Refining a minibinder against a Pseudomonas phage tail protein

A phenylalanine, set between acidic residues on a strand, was the most distinctive residue of the binding site on the target, a phage tail protein from Pseudomonas sp. PA15(2017). The structures and binding changes described here came from computer prediction, not bench experiments.

Target sequence: MISIKLSPFRGDQPAPSVSTNGFALTINGEVFDFSPLQDGQALPATAVNSEWFTDEITRAGDTLFVTLRLPYGLNPSDAVAFPDPIRVTKAGTVKLPLDAGPDLAELPWPVDGEEAP

Starting 65-residue minibinder: SNGYYSEETLEAFAAVAKKIPKLRKAGRKFFERMTGRELSEAEVERLIEEFPEEFLDYLDEKRRQ

This is the structural model for those sequences.
Amino acid sequence: MISIKLSPFRGDQPAPSVSTNGFALTINGEVFDFSPLQDGQALPATAVNSEWFTDEITRAGDTLFVTLRLPYGLNPSDAVAFPDPIRVTKAGTVKLPLDAGPDLAELPWPVDGEEAP
Amino acid sequence: SNGYYSEETLEAFAAVAKKIPKLRKAGRKFFERMTGRELSEAEVERLIEEFPEEFLDYLDEKRRQ
């Protein structure tokens, strides 16, 4: 299992693409395989050569603990500003909290596709 | 950051660094500059094992820039 804490920061860049397989994370296409990190061991974030990792990477039992930076824009939602940790038990894409564009129901005028003749 | 890493941390770092392509690439750059010659993948892995603290210090300095 991978426990992913999120550390929000104000930035204009897009949120990273994150996927996992075992104790490996793939972030924006770059693979970070922590399978050699054993129970009770830890690495400083500087050891990883990626600015996406911001805190110690630790292994406790069958769980790898990482903290990733999460960019937010102006007026972030609570999900992005105060994100809960993500527990990952299956290989595949990790869904990060993201701010969506305006809700279509909240727009002041019609949008394409719903009112097209 | 601290001024010294424990031996256990350096061993864990060397083991992980060999598995992460971005770390192997950084290690190649660092150790080729240190030795002044092109290195094979096996030589880079050996140097990571032999000089993990020097490599980690390089990464720490790089992150601050």
């Amino acid at each position: 299992m991978i426990s992913i804490k999120l550390s929000p920061f104000r930035g204009d860049q897009p949120a990273p693409s994150v996927s996992t397989n075992g104790f490996a994370l793939t972030i924006n296409g770059e693979v970070f395989d922590f399978s050699p990190l054993q129970d009770g061991q830890a690495l400083p974030a500087t050891a990883v050569n990626s600015e996406w990792f911001t805190d110690e990477i630790t292994r406790a039992g069958d769980t790898l603990f990482v903290t990733l930076r999460l960019p937010y824009g102006l007026n972030p939602s609570d999900a992005v500003a105060f994100p809960d940790p993500i527990r990952v038990t299956k290989a595949g894409t990790v869904k990060l909290p993201l701010d969506a564009g305006p809700d279509l129901a909240e727009l002041p005028w019609p949008v394409d596709g719903e009112e097209a003749p | 950051s601290n001024g010294y890493y424990s031996e256990e941390t350096l061993e864990a770092f060397a083991a992980v660094a060999k598995k992460i392509p971005k770390l192997r690439k950084a290690g190649r750059k660092f150790f080729e500059r240190m030795t002044g010659r092109e290195l094979s993948e096996a030589e880079v892995e050996r140097l990571i094992e032999e000089f993990p603290e020097e490599f980690l210090d390089y990464l720490d300095e790089k992150r601050r820039q």

At the start, binder I20 and K22 lay against that phenylalanine, target F32, and K22 formed a salt bridge with target E30. The binder's first helix ran past target P36, L37 and Q41, while its fourth faced the short target helix from T46 to V48. Each variant below mutated the incumbent, the best binder so far, and was compared with it.

1. I20R+K22W+D60L was predicted to be severely damaging. The variant could not be placed reliably on the target. It put a charge where isoleucine had met target F32 and removed the lysine paired with target E30, but neither change was tested alone.

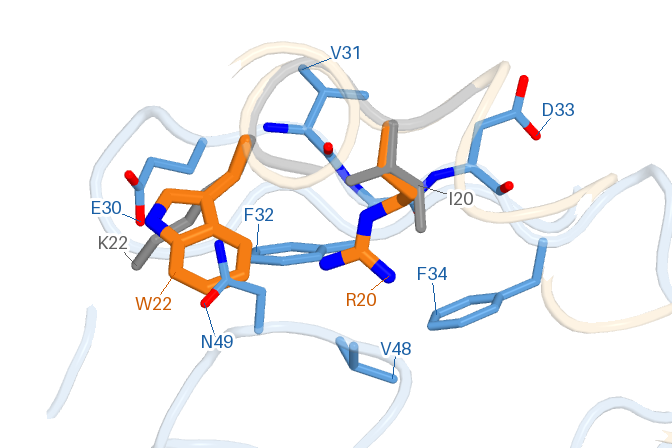
K22W and I20R are overlaid on the earlier pose near target E30, F32 and N49, with old side chains gray, new ones orange and target residues blue. Dashes in these pictures mark polar contacts in a single prediction; the text counts only contacts that most of the models share.

2. E8D+A12M+L23I was predicted to bind better and became the incumbent. Alanine at position 12 had reached only target Q41, whereas methionine also met target L37 and L43. I23 kept target V48 but lost A47 and N49, and position 8 still only grazed target Q41. Fuller coverage of the nonpolar leucines plausibly helped, although the mutations were not separated.

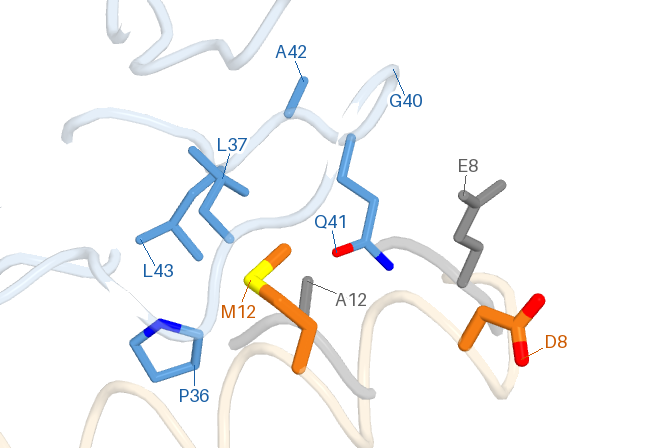
A12M and E8D are shown with target L37, Q41 and L43.

3. I20F was expected to reduce affinity sharply. Isoleucine had nestled against target F32, D33 and F34, while phenylalanine gave no dependable binding mode. Both are hydrophobic, so the size or shape of the ring was the likely problem.

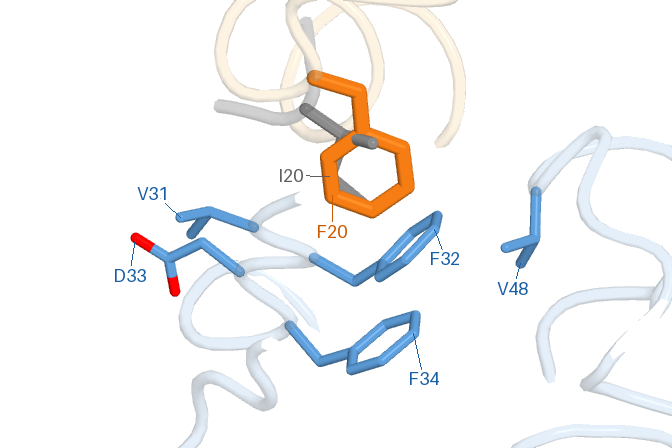
I20F is shown beside target F32, D33 and F34.

4. With A26V+L59I+R63Q, the design was predicted to bind far worse, and its position became uncertain. In the incumbent, A26 had skimmed target N49, L59 had met target A47 and N49, and R63 had hydrogen-bonded to the target backbone at A45, S50 and F53. The loss could not be assigned to one mutation.

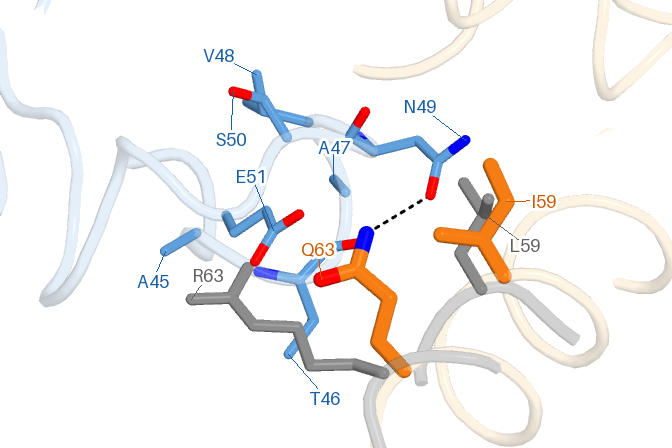
R63Q and L59I appear along target residues A45 to E51.

5. M12Y+I20T+L56Y was predicted to be highly damaging and yielded no reliable complex. Each mutation brought a hydroxyl to a largely nonpolar contact, at target L37 and L43, F32 and F34, and A47 respectively. Added polarity or tyrosine's bulk may have been responsible.

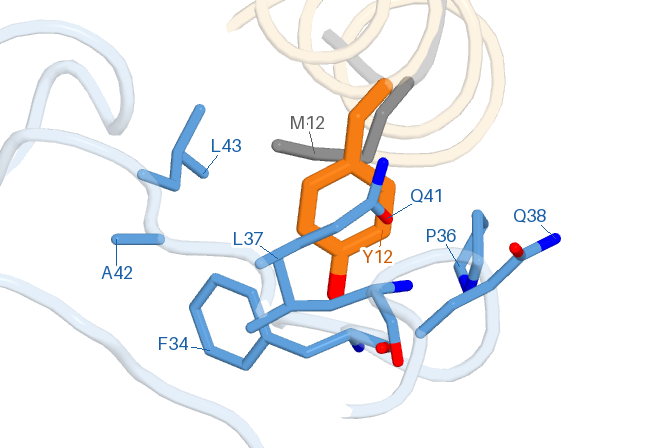
M12Y is overlaid on the earlier pose near target L37, Q41 and L43.

6. K19F+I20L+I23R was expected to reduce affinity greatly. No trustworthy placement emerged. The variant removed a positive charge beside target D33, reshaped the side chain at target F32 and put arginine where isoleucine had met target V48, any of which could have mattered.

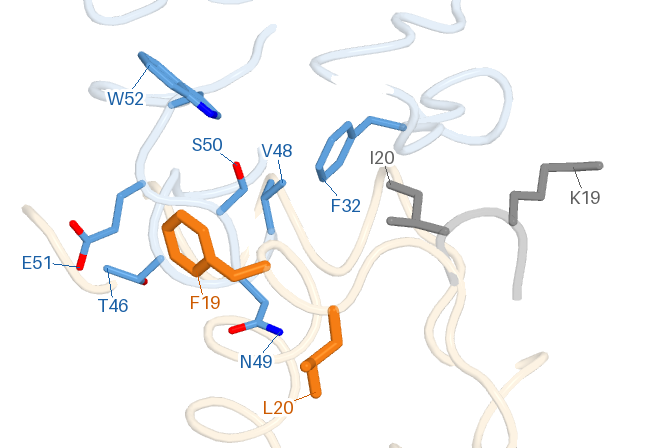
I20L and K19F are overlaid on the earlier pose, with target F32, V48 and N49 drawn.

7. On its own, L56Y was predicted to bind much worse. Leucine had rested on target A47, and the tyrosine variant found no settled position. A compact aliphatic side chain probably suited that small alanine surface better than a large ring.

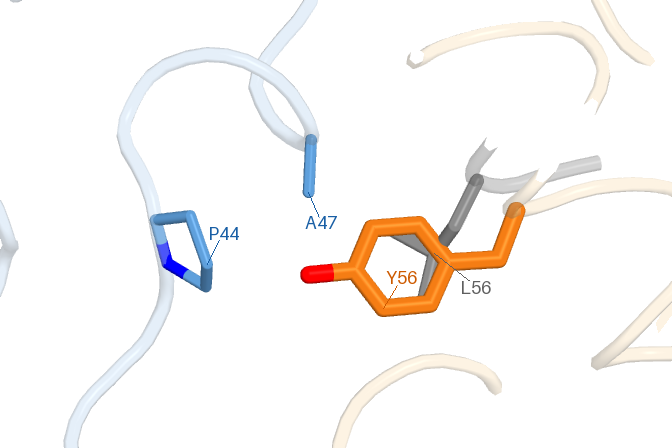
L56Y is shown with target P44 and A47.

8. L59R was predicted to be very damaging. Leucine had covered target A47 and N49, whereas arginine left the binding mode unresolved. Partly burying a charge is costly, which may explain the result.

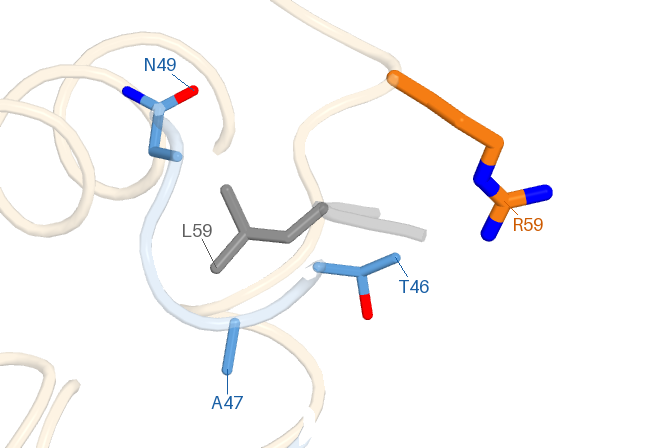
L59R is overlaid on the earlier pose beside target T46, A47 and N49.

9. K19R was predicted to be tolerated, with binding about unchanged, and was not kept. Arginine retained lysine's contacts with target D33 and P36 and added a salt bridge to D33. Surface ion pairs often yield little because water competes for both partners, as perhaps happened here.

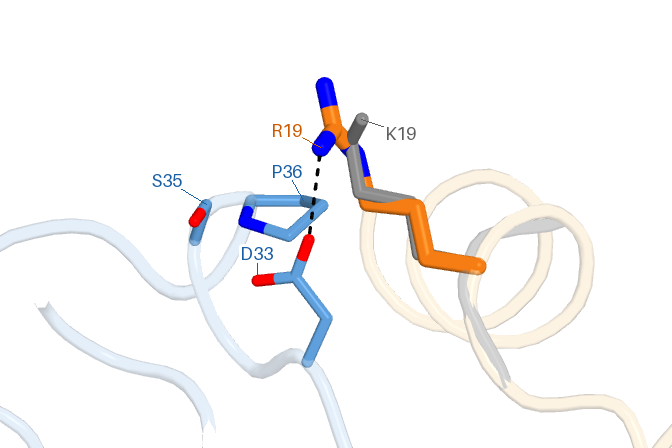
K19R appears beside target D33, S35 and P36.

10. M12L was expected to enhance affinity and was carried forward. Leucine kept target L37, Q41 and L43 and added P36. Nearby, binder V16 regained target L43, while binder A15 lost its hold on target P36. The branched, less flexible leucine seemed to fit this nonpolar patch better than methionine.

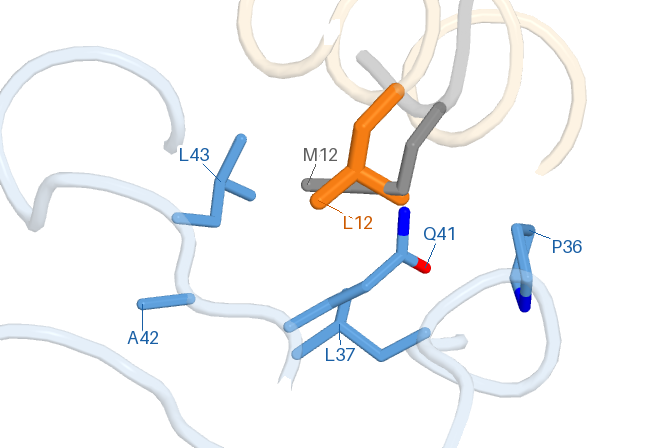
M12L is shown among target P36, L37, Q41 and L43.

11. L12Y+K19R+K22M was predicted to bind far worse, with no credible arrangement on the target. Since K19R alone had been tolerated, suspicion fell on tyrosine crowding the patch around target L37, or on methionine being unable to pair with target E30.

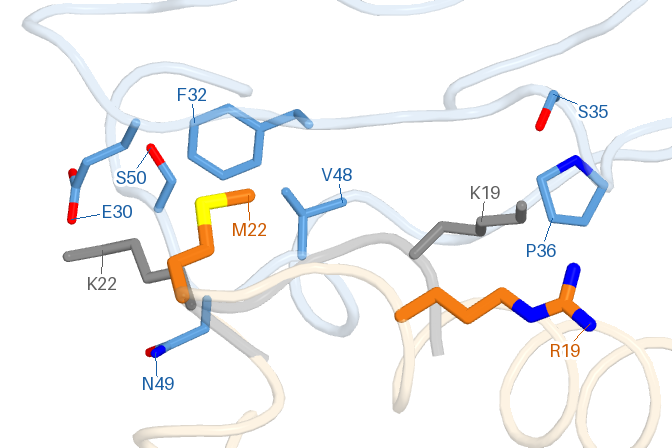
K22M and K19R are overlaid on the earlier pose near target E30, F32 and P36.

12. A15L+K19R+R63P was predicted to be strongly damaging. L15 reached target P36, and R19 bonded with target D33 and S35. However, proline kept none of R63's contacts, binder I20 lost target D33 and F34, and binder K22 lost target F32. Proline may also have disturbed the end of the fourth helix.

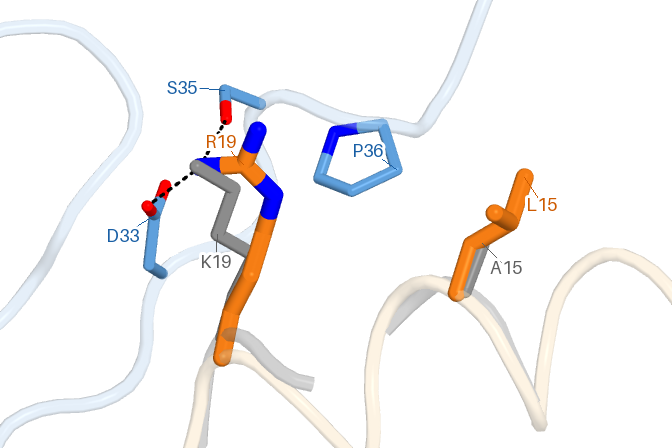
K19R and A15L are shown with target D33, S35 and P36.

13. R63D was expected to reduce affinity steeply. Arginine's hydrogen bonds to the target backbone gave way to glancing contacts with target T46, N49 and S50. Binder I20 lost target F34, and K22 lost target F32 and its backbone bond to N49. A negative charge near backbone carbonyls may have pushed the binder out of register.

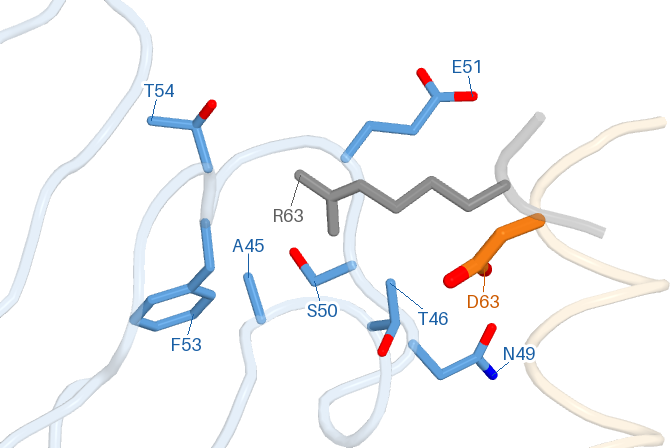
R63D appears with target A45, T46, S50 and F53.

14. For L12Y+L59F+R63K, predicted binding was much worse, and no clear complex formed. Rings replaced the leucines facing target L37 and A47, and lysine offered fewer hydrogen-bond donors than arginine. Tyrosine at position 12 had again accompanied a loss, though never in isolation.

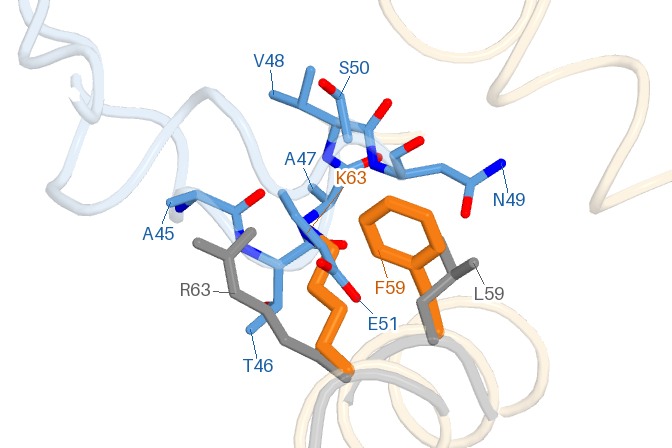
R63K and L59F are overlaid on the earlier pose along target A45 to E51.

15. Y5I+L56Y+D60H was predicted to be severely damaging. Y56 kept target A47 and hydrogen-bonded to target T46, which H60 only brushed, while I5 lost tyrosine's contact with target P44. Elsewhere, binder L12 lost target P36, and K22 lost its backbone bond to target N49. As in variant 7, the larger side chain at position 56 may have unseated the binder.

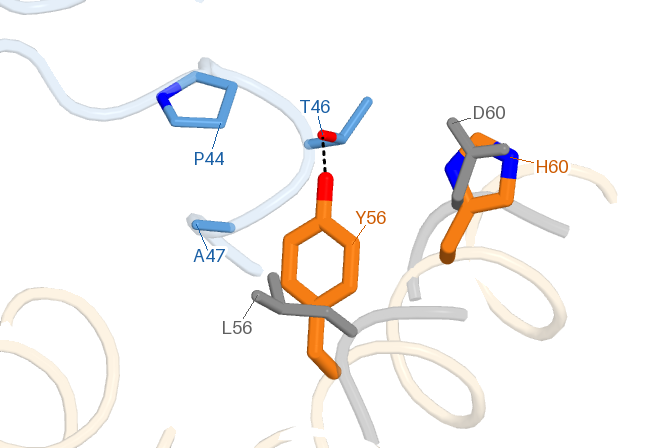
L56Y and D60H are shown beside target P44, T46 and A47.

16. A26H was predicted to bind far worse. Histidine hydrogen-bonded to target N49, which alanine had scarcely reached, but binder I20 lost target D33 and F34, and K22 lost target F32. Accommodating the ring apparently cost more than its new bond returned.

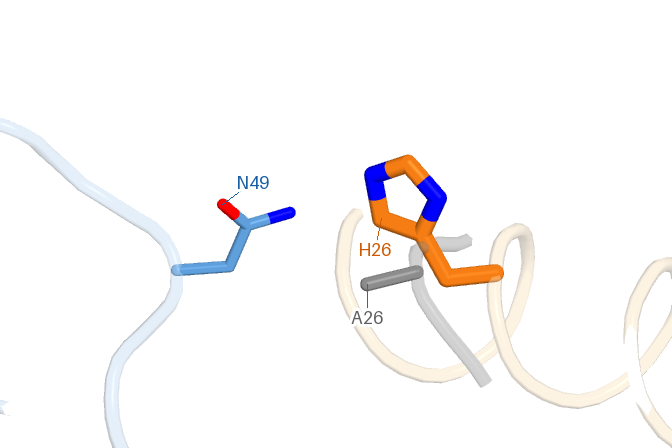
A26H is shown next to target N49.

17. F13M+D60A+R63A was predicted to be advantageous and became the incumbent. M13 met target A47 as phenylalanine had, A60 still only grazed target T46, and A63 kept T46 while giving up arginine's hydrogen bonds. Binder T9 and A15 gained target P44 and P36 respectively, and L12 lost target L43. Smaller side chains may have let the helices settle, but the contacts did not clearly explain the gain. Arginine's bonds were dispensable here, suggesting that R63D had suffered partly from aspartate itself.

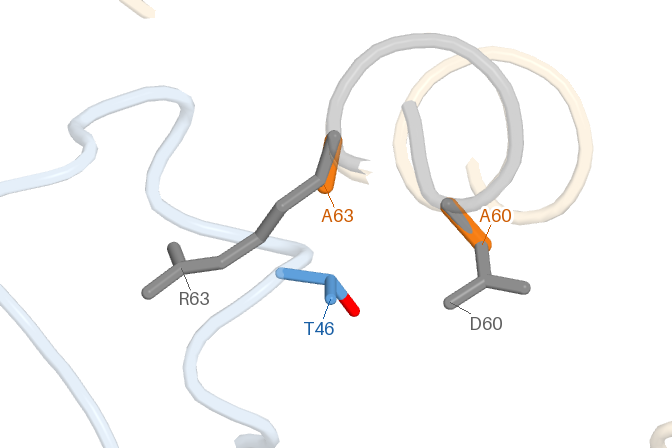
R63A and D60A appear near target T46, with the old binder overlaid on the new pose.

Variant 17 was the best design overall and was predicted to bind far better than the start, with a confidently modelled interface. Relative to the starting binder, it carried E8D+A12L+F13M+L23I+D60A+R63A.

Final sequence: SNGYYSEDTLELMAAVAKKIPKIRKAGRKFFERMTGRELSEAEVERLIEEFPEEFLDYLAEKARQ

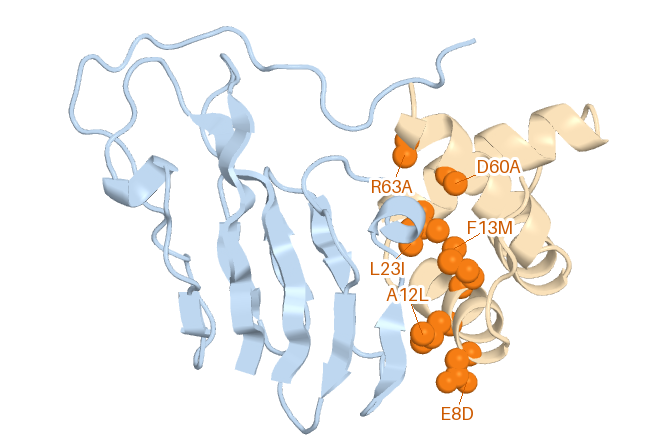
The whole final complex is shown with the target pale blue, the binder pale orange and side chains that differ from the start as orange spheres.

Against this target, the predictions favored medium-sized aliphatic side chains: leucine at binder position 12 against target P36 and L37, isoleucine at 20 against target F32 and F34, isoleucine at 23 on target V48, and leucines at 56 and 59 over target A47. Every incumbent also kept K22, which linked target E30, F32 and N49, although it was only ever replaced alongside other mutations. Lysine or arginine served at position 19 beside target D33. Alanine was favored at 26, and alanines at 60 and 63 did well together with methionine at 13.

The predictions disfavored rings at binder positions 20, 26 and 56, arginine at 59 and aspartate at 63, and less certainly tyrosine at 12. New hydrogen bonds and salt bridges did not rescue predicted binding when binder I20 and K22 slipped from the target's phenylalanines.